Target, human syntenin 1: GAMDPRTITMHKDSTGHVGFIFKNGKITSIVKDSSAARNGLLTEHNICEINGQNVIGLKDSQIADILSTSGTVVTITIMPAF

Starting antibody Fv, with each chain numbered sequentially: VH: EVQLQQSGAELVKPGASVKLSCTASGFTIRHYPMHWVKQRPEQGLEWIGRIVARNGETRYDPKFQGKATITADTSSNSAYLQVSSLTSEDTAVYYCARDTWSGLGMAYWGQGTSVTVSS VL: DIQMTQTTSSLSASLGDRVTISCRASQDIDHHVNWYQQKPDGTVKLLIYYTNNLESGVPSRFSGSGSGTDYSLTISNLEQEDVATYFCQQDASDPLTFGGGTKLEIK

Predicted complex (target, then binder):
């Protein structure tokens, strides 16, 4: 249902990126032709987990560090933001 | 705090080479592409290229192929730019910069290194 | 290569003014434009990325907009510290390229 968490698995490109922008823990943009776009990552969703690690309540800089230090496979759990 | 500290100014003769350094603190260069950007006196900014230190992969503006060589050393957390066969056209300030985490925009810039080529 | 054109090379305005700096790409870059500020001392800072995303620590009086080939940076309520040269830059395609810059002066 619409309130259920979704889990999206993406792969970093050759520069280490999966192709989305977030602010205040919420996904705000998906980069065209990116792994995020191909795998159906959704805007207006809060990031809950990254590779099984709970990120709720972390600062954006902390979330970015987790994403940047992760391996090639990035799995994100998201929920709609209301 | 993220910082990029660049090596000091260089006065060099035509035909020589110069190797500039850029040392990162507050992050590890292994996880972020590192860029080099050239600015000639009273001119705009020119992208030279980038390196992905994780795998050593480089990409250059074709104008700098054979002129510039970008390397990285993850053990010293540093990126390097070598400019060879120096001419007066190479007189410039050279900046290093790191991507944003998303890869959109160069978020942090070094202070610049001035290179002057004179005979 | 994608060329980025800033037709206004210099611009003079008063404190408190609202200014808009334009940038045109030679082909559709699908929002892949970033804006940088270079202070007179040479310090370079990212202001806006991916058309309209404000970089952390950048005052909210800076904003970006545009689509396709036409993009702009808007600075509202100009302050003395905004004296700088502003560059647009595309990252849709390698090589990355910058506009020629727009030098902003305060009267």
């Amino acid at each position: 249902g619409a309130m259920d968490p979704r889990t999206i698995t993406m792969h970093k490109d050759s520069t280490g990126h999966v192709g989305f922008i977030f602010k205040n823990g919420k996904i705000t943009s998906i980069v065209k032709d990116s792994s995020a776009a191909r795998n159906g990552l959704l805007t207006e969703h809060n990031i809950c987990e990254i590779n099984g690690q709970n990120v709720i309540g972390l600062k954006d800089s902390q979330i970015a560090d987790i994403l940047s230090t992760s391996g090639t496979v990035v799995t994100i759990t998201i929920m709609p933001a209301f | 705090e993220v910082q990029l500290q660049q090596s000091g100014a260089e006065l060099v003769k035509p035909g020589a080479s110069v190797k500039l350094s850029c040392t990162a603190s507050g992050f590890t260069i292994r996880h972020y592409p590192m860029h080099w950007v050239k600015q000639r006196p009273e001119q705009g900014l020119e992208w030279i290229g980038r390196i992905v230190a994780r795998n050593g992969e480089t990409r250059y503006d074709p104008k700098f192929q054979g002129k510039a060589t970008i390397t990285a050393d993850t053990s010293s957390n540093s990126a390097y730019l070598q400019v060879s066969s120096l001419t007066s056209e190479d007189t410039a300030v050279y900046y290093c910069a790191r991507d944003t985490w998303s890869g959109l925009g160069m978020a942090y810039w070094g202070q610049g290194t001035s290179v002057t080529v004179s005979s | 290569d994608i060329q980025m054109t800033q037709t206004t090379s210099s611009l003079s305005a008063s404190l408190g003014d609202r200014v808009t700096i334009s940038c045109r790409a030679s082909q559709d870059i699908d929002h892949h434009v970033n804006w940088y500020q270079q202070k007179p001392d040479g310090t370079v800072k990212l202001l806006i990325y991916y058309t309209n995303n404000l970089e952390s620590g950048v005052p909210s009086r800076f904003s970006g907009s545009g689509s396709g080939t036409d993009y702009s940076l808007t600075i509202s309520n100009l302050e003395q510290e905004d004296v700088a040269t502003y560059f647009c830059q595309q990252d849709a395609s390698d090589p990355l390229t910058f506009g020629g810059g727009t030098k902003l002066e305060i009267k």

All structures and effects described here came from computational prediction, not measurement, and may not reflect real binding.

## Light-chain Y50K

After light-chain Y50K in CDR-L2, the predicted affinity for the target was far lower. The tyrosine had rested against target I21, S29 and V31, whereas the lysine mutant could not be placed reliably on the target. A flexible, charged side chain was probably a poor replacement for a ring covering this largely nonpolar surface.

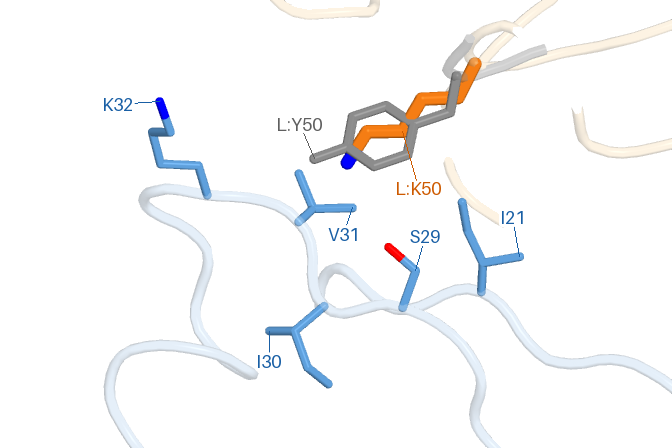
Light-chain Y50K near target I21, S29 and V31, with the old side chain gray, the new one orange and target residues blue. In every panel, a dashed line is a polar contact in that particular model; only those that persist from model to model count as bonds in the text.

## Heavy-chain R50K and light-chain D30N

When heavy-chain R50K and light-chain D30N were introduced into the starting design, predicted binding was greatly weakened. R50 in CDR-H2 had only grazed target T15, while D30 in CDR-L1 had formed a salt bridge with target K32. Neutral asparagine cannot keep that charge pairing, but the mutant's position was uncertain and either substitution could have been responsible.

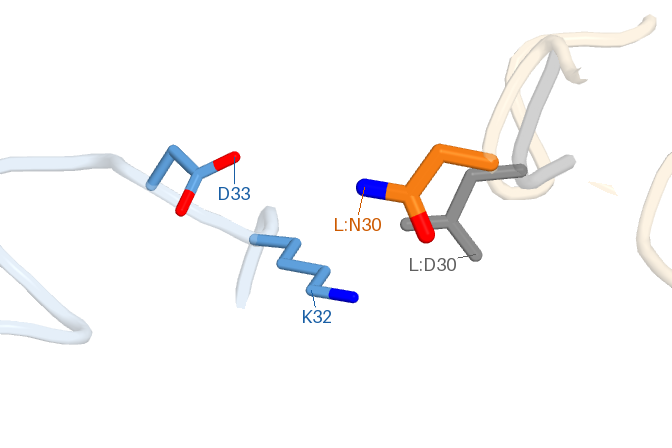
Light-chain D30N beside target K32 and D33.

## Heavy-chain P33N and light-chain L54D

For predicted binding, heavy-chain P33N together with light-chain L54D was beneficial. In CDR-H1, proline had leaned on target T15 and H17, and asparagine instead hydrogen-bonded to the T15 backbone. In CDR-L2, a backbone hydrogen bond to target K23 gave way to a salt bridge with it.

Elsewhere, heavy-chain D99 gained a hydrogen bond to target H17, while heavy-chain H31 lost its bond to the target S68 backbone and heavy-chain V52 left T15. The new polar contacts may have outweighed these losses, though neither substitution could be credited alone. Both were carried forward.

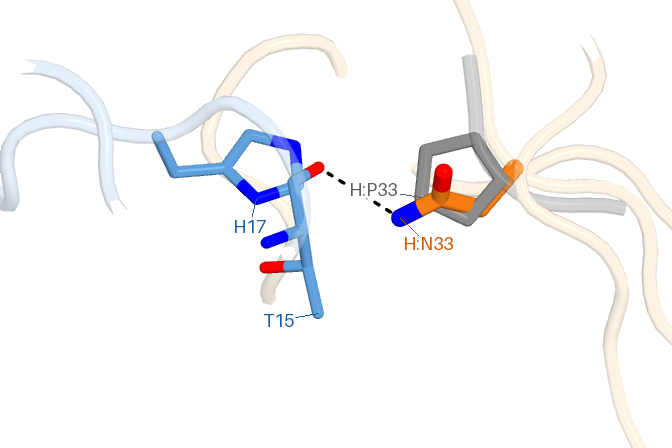
Heavy-chain P33N beside target T15 and H17.

## Heavy-chain Y32S

With heavy-chain Y32S, the binder was predicted to grip the target about as well as the best design so far. The CDR-H1 tyrosine had hydrogen-bonded to S68 on the target helix, where the short serine made no lasting contact. The heavy-chain D99 hydrogen bond and light-chain D54 salt bridge also disappeared, so the contacts did not explain the tolerance. Tyrosine was kept.

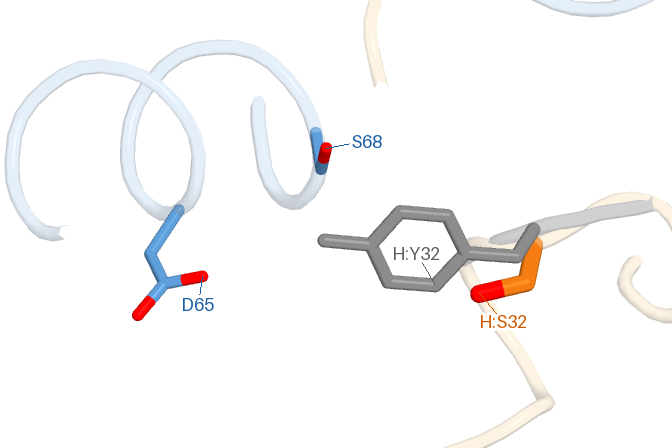
Heavy-chain Y32S near target D65 and S68.

## Light-chain H32F

After light-chain H32F in CDR-L1, the computed affinity was much lower. Histidine had only brushed target V31, and phenylalanine settled against it. That seemingly favorable hydrophobic contact did not account for the decline, and histidine stayed.

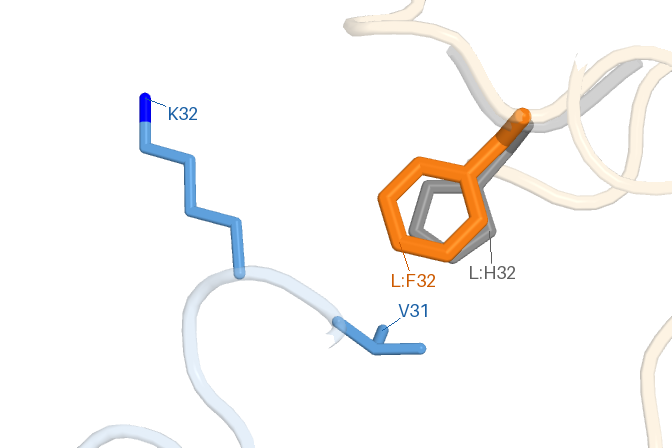
Light-chain H32F beside target V31 and K32.

## Light-chain Y50H

When light-chain Y50H was introduced into the best design so far, modelled binding was weakened. Tyrosine had spanned target I21 and V31, but histidine reached only I21. Together with the lysine mutant, this suggested that the position needed a large aromatic ring to cover both hydrophobic side chains.

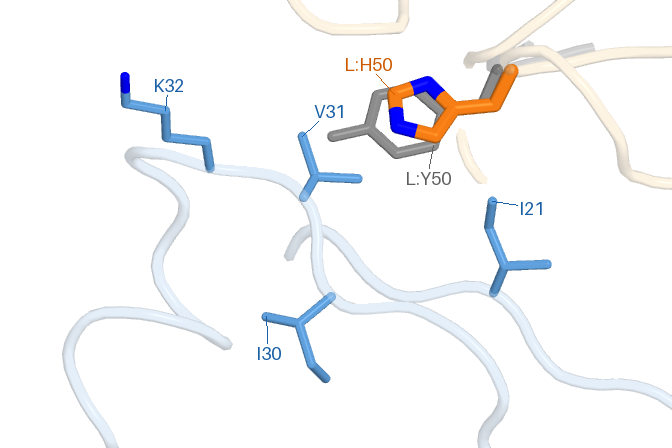
Light-chain Y50H near target I21 and V31.

## Heavy-chain W101F and light-chain N53R

For predicted binding, combining heavy-chain W101F with light-chain N53R was strongly detrimental. W101 in CDR-H3 had nestled among target F20, F22, A64 and L67, between strand and helix, with its backbone hydrogen-bonded to target H17. N53 in CDR-L2 had lain against target I21.

No dependable arrangement of the complex emerged. Phenylalanine may have underfilled the hydrophobic pocket, or arginine may have been too bulky and charged beside I21.

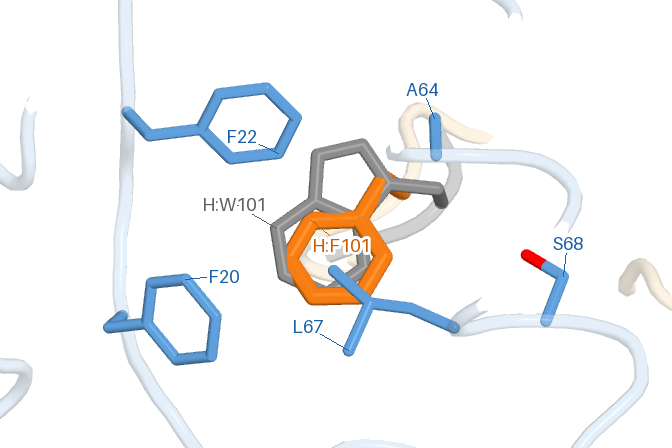
Heavy-chain W101F among target F20, F22, A64 and L67.

## Light-chain L96D

With light-chain L96D in CDR-L3, the binder was expected to grip the target far worse. Neither side chain made a stable contact with the target, yet heavy-chain Y32 lost its hydrogen bond to target S68. This part of an antibody usually lies where the heavy and light chains meet, so a charge there may have unsettled the support for the binding loops.

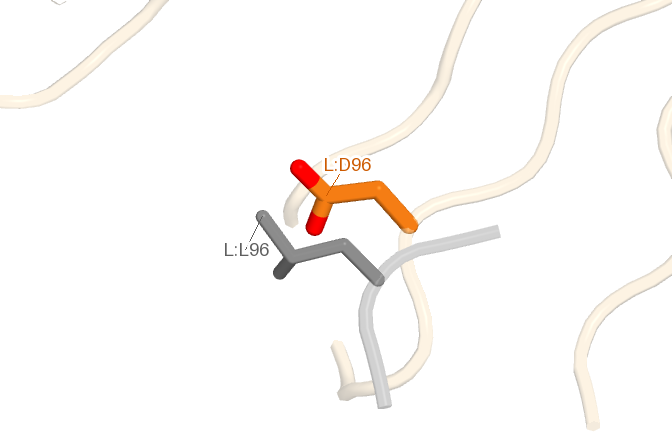
Light-chain L96D, with no target residue close enough to be drawn.

## Heavy-chain S102N

After heavy-chain S102N in CDR-H3, the predicted affinity was higher. Serine had only skimmed target H17 and F20, whereas the longer asparagine hydrogen-bonded to the F20 backbone. Its amide seemed well suited to the exposed edge of that strand, even though heavy-chain W101 lost its backbone bond to H17. This mutant became the best design so far.

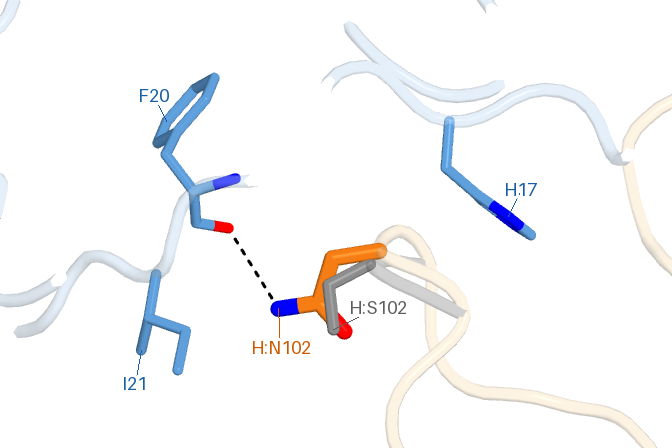
Heavy-chain S102N near target H17, F20 and I21.

## Light-chain D54L

When light-chain D54L restored the original leucine, predicted binding was left essentially unchanged. By this stage the aspartate was only just touching target K23, and leucine recovered the backbone hydrogen bond to it. Aspartate was retained, but it appeared to offer no advantage in this background.

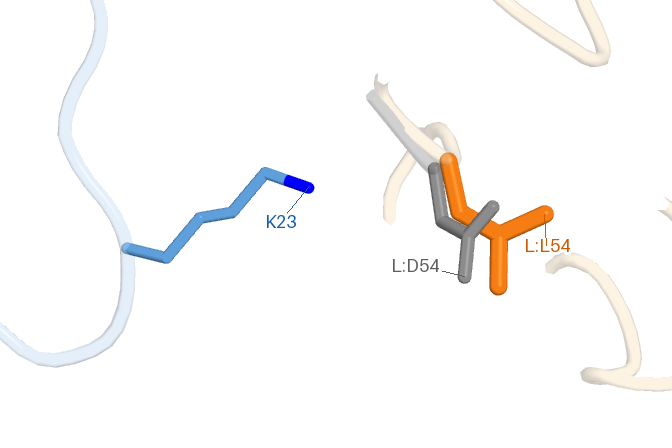
Light-chain D54L beside target K23.

## Light-chain Y49F

For modelled binding, the framework substitution light-chain Y49F was detrimental. Both rings lay against target I21, but heavy-chain Y32 and N102 lost their hydrogen bonds to target S68 and the F20 backbone, respectively. The tyrosine hydroxyl may therefore have helped indirectly, by keeping the binding loops in position.

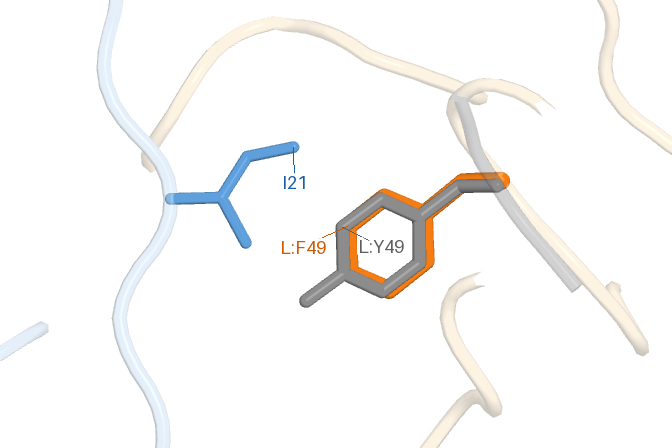
Light-chain Y49F beside target I21.

## Heavy-chain D99E

With heavy-chain D99E in CDR-H3, the binder was predicted to grip the target better. Both acids hydrogen-bonded to target H17, and heavy-chain G103 lost its backbone bond to that residue. The extra methylene of glutamate may have allowed a more comfortable geometry, although the contacts alone did not show why it helped. The substitution was carried forward.

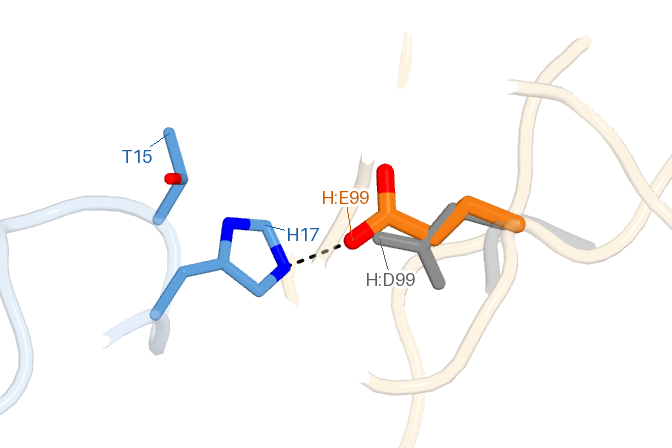
Heavy-chain D99E near target T15 and H17.

## Heavy-chain L104A and light-chain N53S

After heavy-chain L104A and light-chain N53S, the expected affinity was far lower. Both original residues had pressed against target I21. Alanine in CDR-H3 no longer held a contact, and serine only grazed I21 and S29. Light-chain Y50 gained contact with target S29, but heavy-chain N102 lost its bond to the target F20 backbone. Shrinking both side chains probably left I21 poorly enclosed, though their separate effects were unknown.

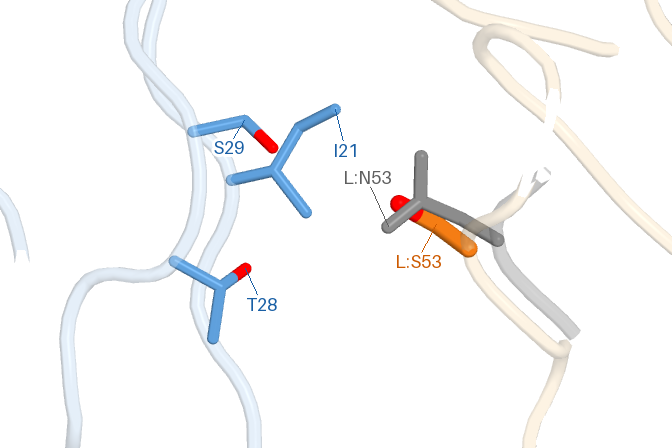
Light-chain N53S near target I21, T28 and S29.

## Heavy-chain E57D

When heavy-chain E57D was introduced into the best design so far, computed binding stayed about the same. The CDR-H2 glutamate had made only a glancing contact with target S14, which the shorter aspartate did not sustain. This peripheral contact apparently mattered little, and glutamate was kept.

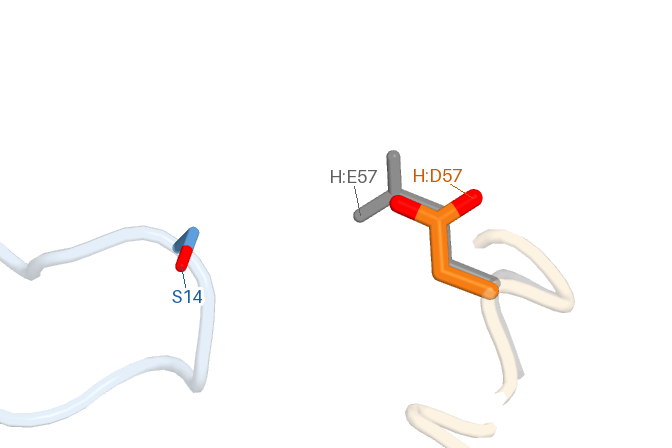
Heavy-chain E57D near target S14.

## Heavy-chain R50V and W101D

For predicted binding, heavy-chain R50V with heavy-chain W101D was highly detrimental. Valine gave up the arginine's faint contact with target T15. Aspartate touched only target A64, abandoning F20, F22 and L67. Heavy-chain H31 and Y32 lost contact with target S68, and heavy-chain N102 lost its bond to F20, while light-chain Y50 picked up target S29. A small, charged residue at the hydrophobic pocket was a likely cause, but R50V may also have contributed.

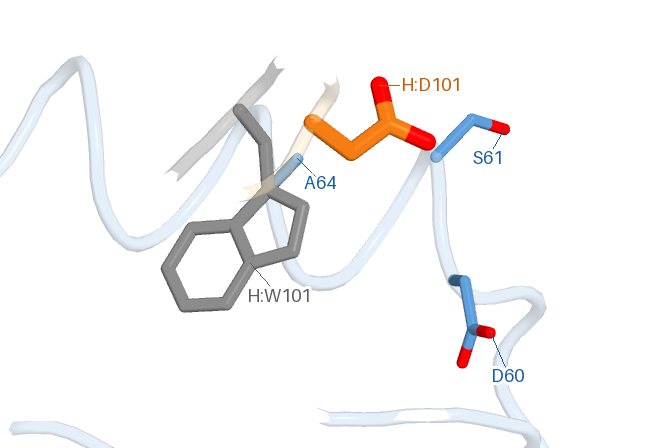
Heavy-chain W101D near target D60, S61 and A64, with the old binder laid onto the new pose.

## Heavy-chain Y32S and E99Y

With heavy-chain Y32S and E99Y, the binder's modelled grip on the target was much worse. Serine lost the contact with target S68, and tyrosine did not replace the glutamate's hydrogen bond to target H17. Heavy-chain W101 and G103 regained backbone bonds to H17 and heavy-chain L104 reached target V31, without rescuing the mutant. Since Y32S alone had been tolerated in an earlier background, swapping the acid for a bulky ring was the likelier cause.

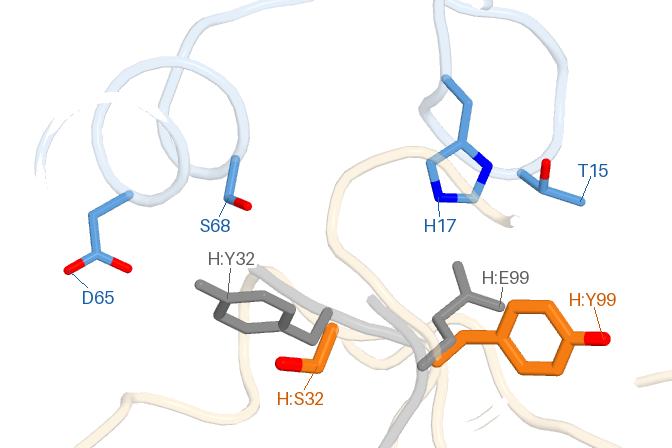
Heavy-chain Y32S and E99Y near target T15, H17, D65 and S68.

## Heavy-chain N102L and G103Q

After heavy-chain N102L and G103Q, the predicted affinity was far lower. N102 had hydrogen-bonded to the target F20 backbone, and G103 had lightly touched target H17. The mutant's placement was too uncertain to assign new contacts. Leucine's side chain cannot form that bond, and glutamine may have crowded or stiffened CDR-H3, so either could have done the damage.

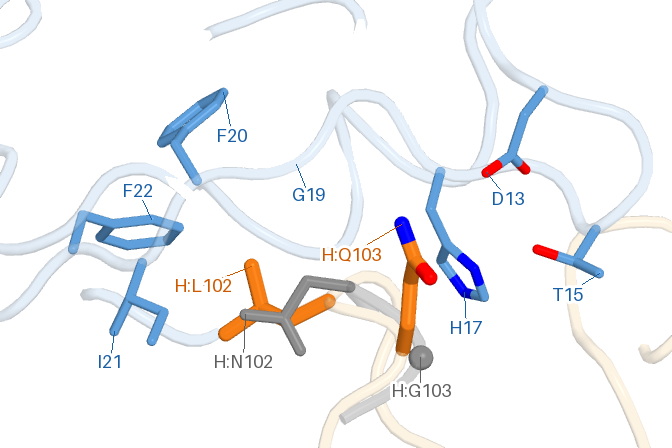
Heavy-chain N102L and G103Q near target H17, G19, F20 and I21.

## What the predictions favored

The best design overall carried heavy-chain P33N, D99E and S102N and light-chain L54D. It had a confidently modelled interface and was predicted to bind far better than the starting design.

Its sequence: VH: EVQLQQSGAELVKPGASVKLSCTASGFTIRHYNMHWVKQRPEQGLEWIGRIVARNGETRYDPKFQGKATITADTSSNSAYLQVSSLTSEDTAVYYCARETWNGLGMAYWGQGTSVTVSS VL: DIQMTQTTSSLSASLGDRVTISCRASQDIDHHVNWYQQKPDGTVKLLIYYTNNDESGVPSRFSGSGSGTDYSLTISNLEQEDVATYFCQQDASDPLTFGGGTKLEIK

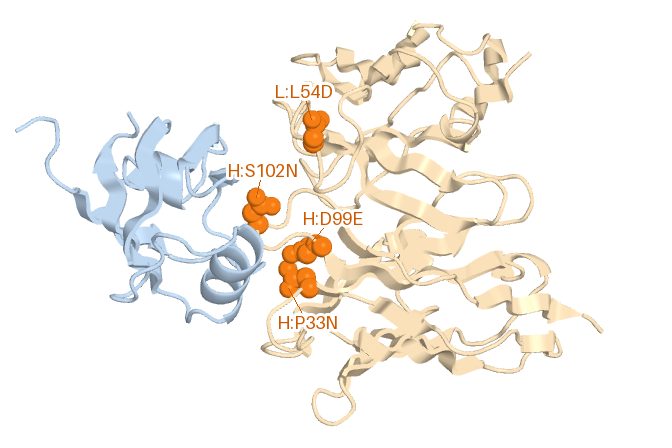
The final complex, with the target pale blue, the binder pale orange and side chains that differ from the start as orange spheres.

The predictions favored a hydrophobic core bordered by well-placed polar groups. Heavy-chain W101 filled the pocket formed by target F20, F22, A64 and L67, although it was never varied alone. Light-chain Y49, Y50 and N53 and heavy-chain L104 surrounded target I21, with Y50 extending to V31, and tyrosine was preferred at both 49 and 50. Around this core, the favored side chains were asparagine at heavy-chain 33 and 102, for the target T15 and F20 backbones, and glutamate at heavy-chain 99, for target H17. Heavy-chain H31 and Y32 lined the target helix at S68.

Heavy-chain 57, light-chain 54 and, when changed alone, heavy-chain 32 tolerated the alternatives tried. The predictions argued against smaller or charged residues at the pocket or around I21, phenylalanine at light-chain 32, and aspartate at light-chain 96, even though that position lay away from the target.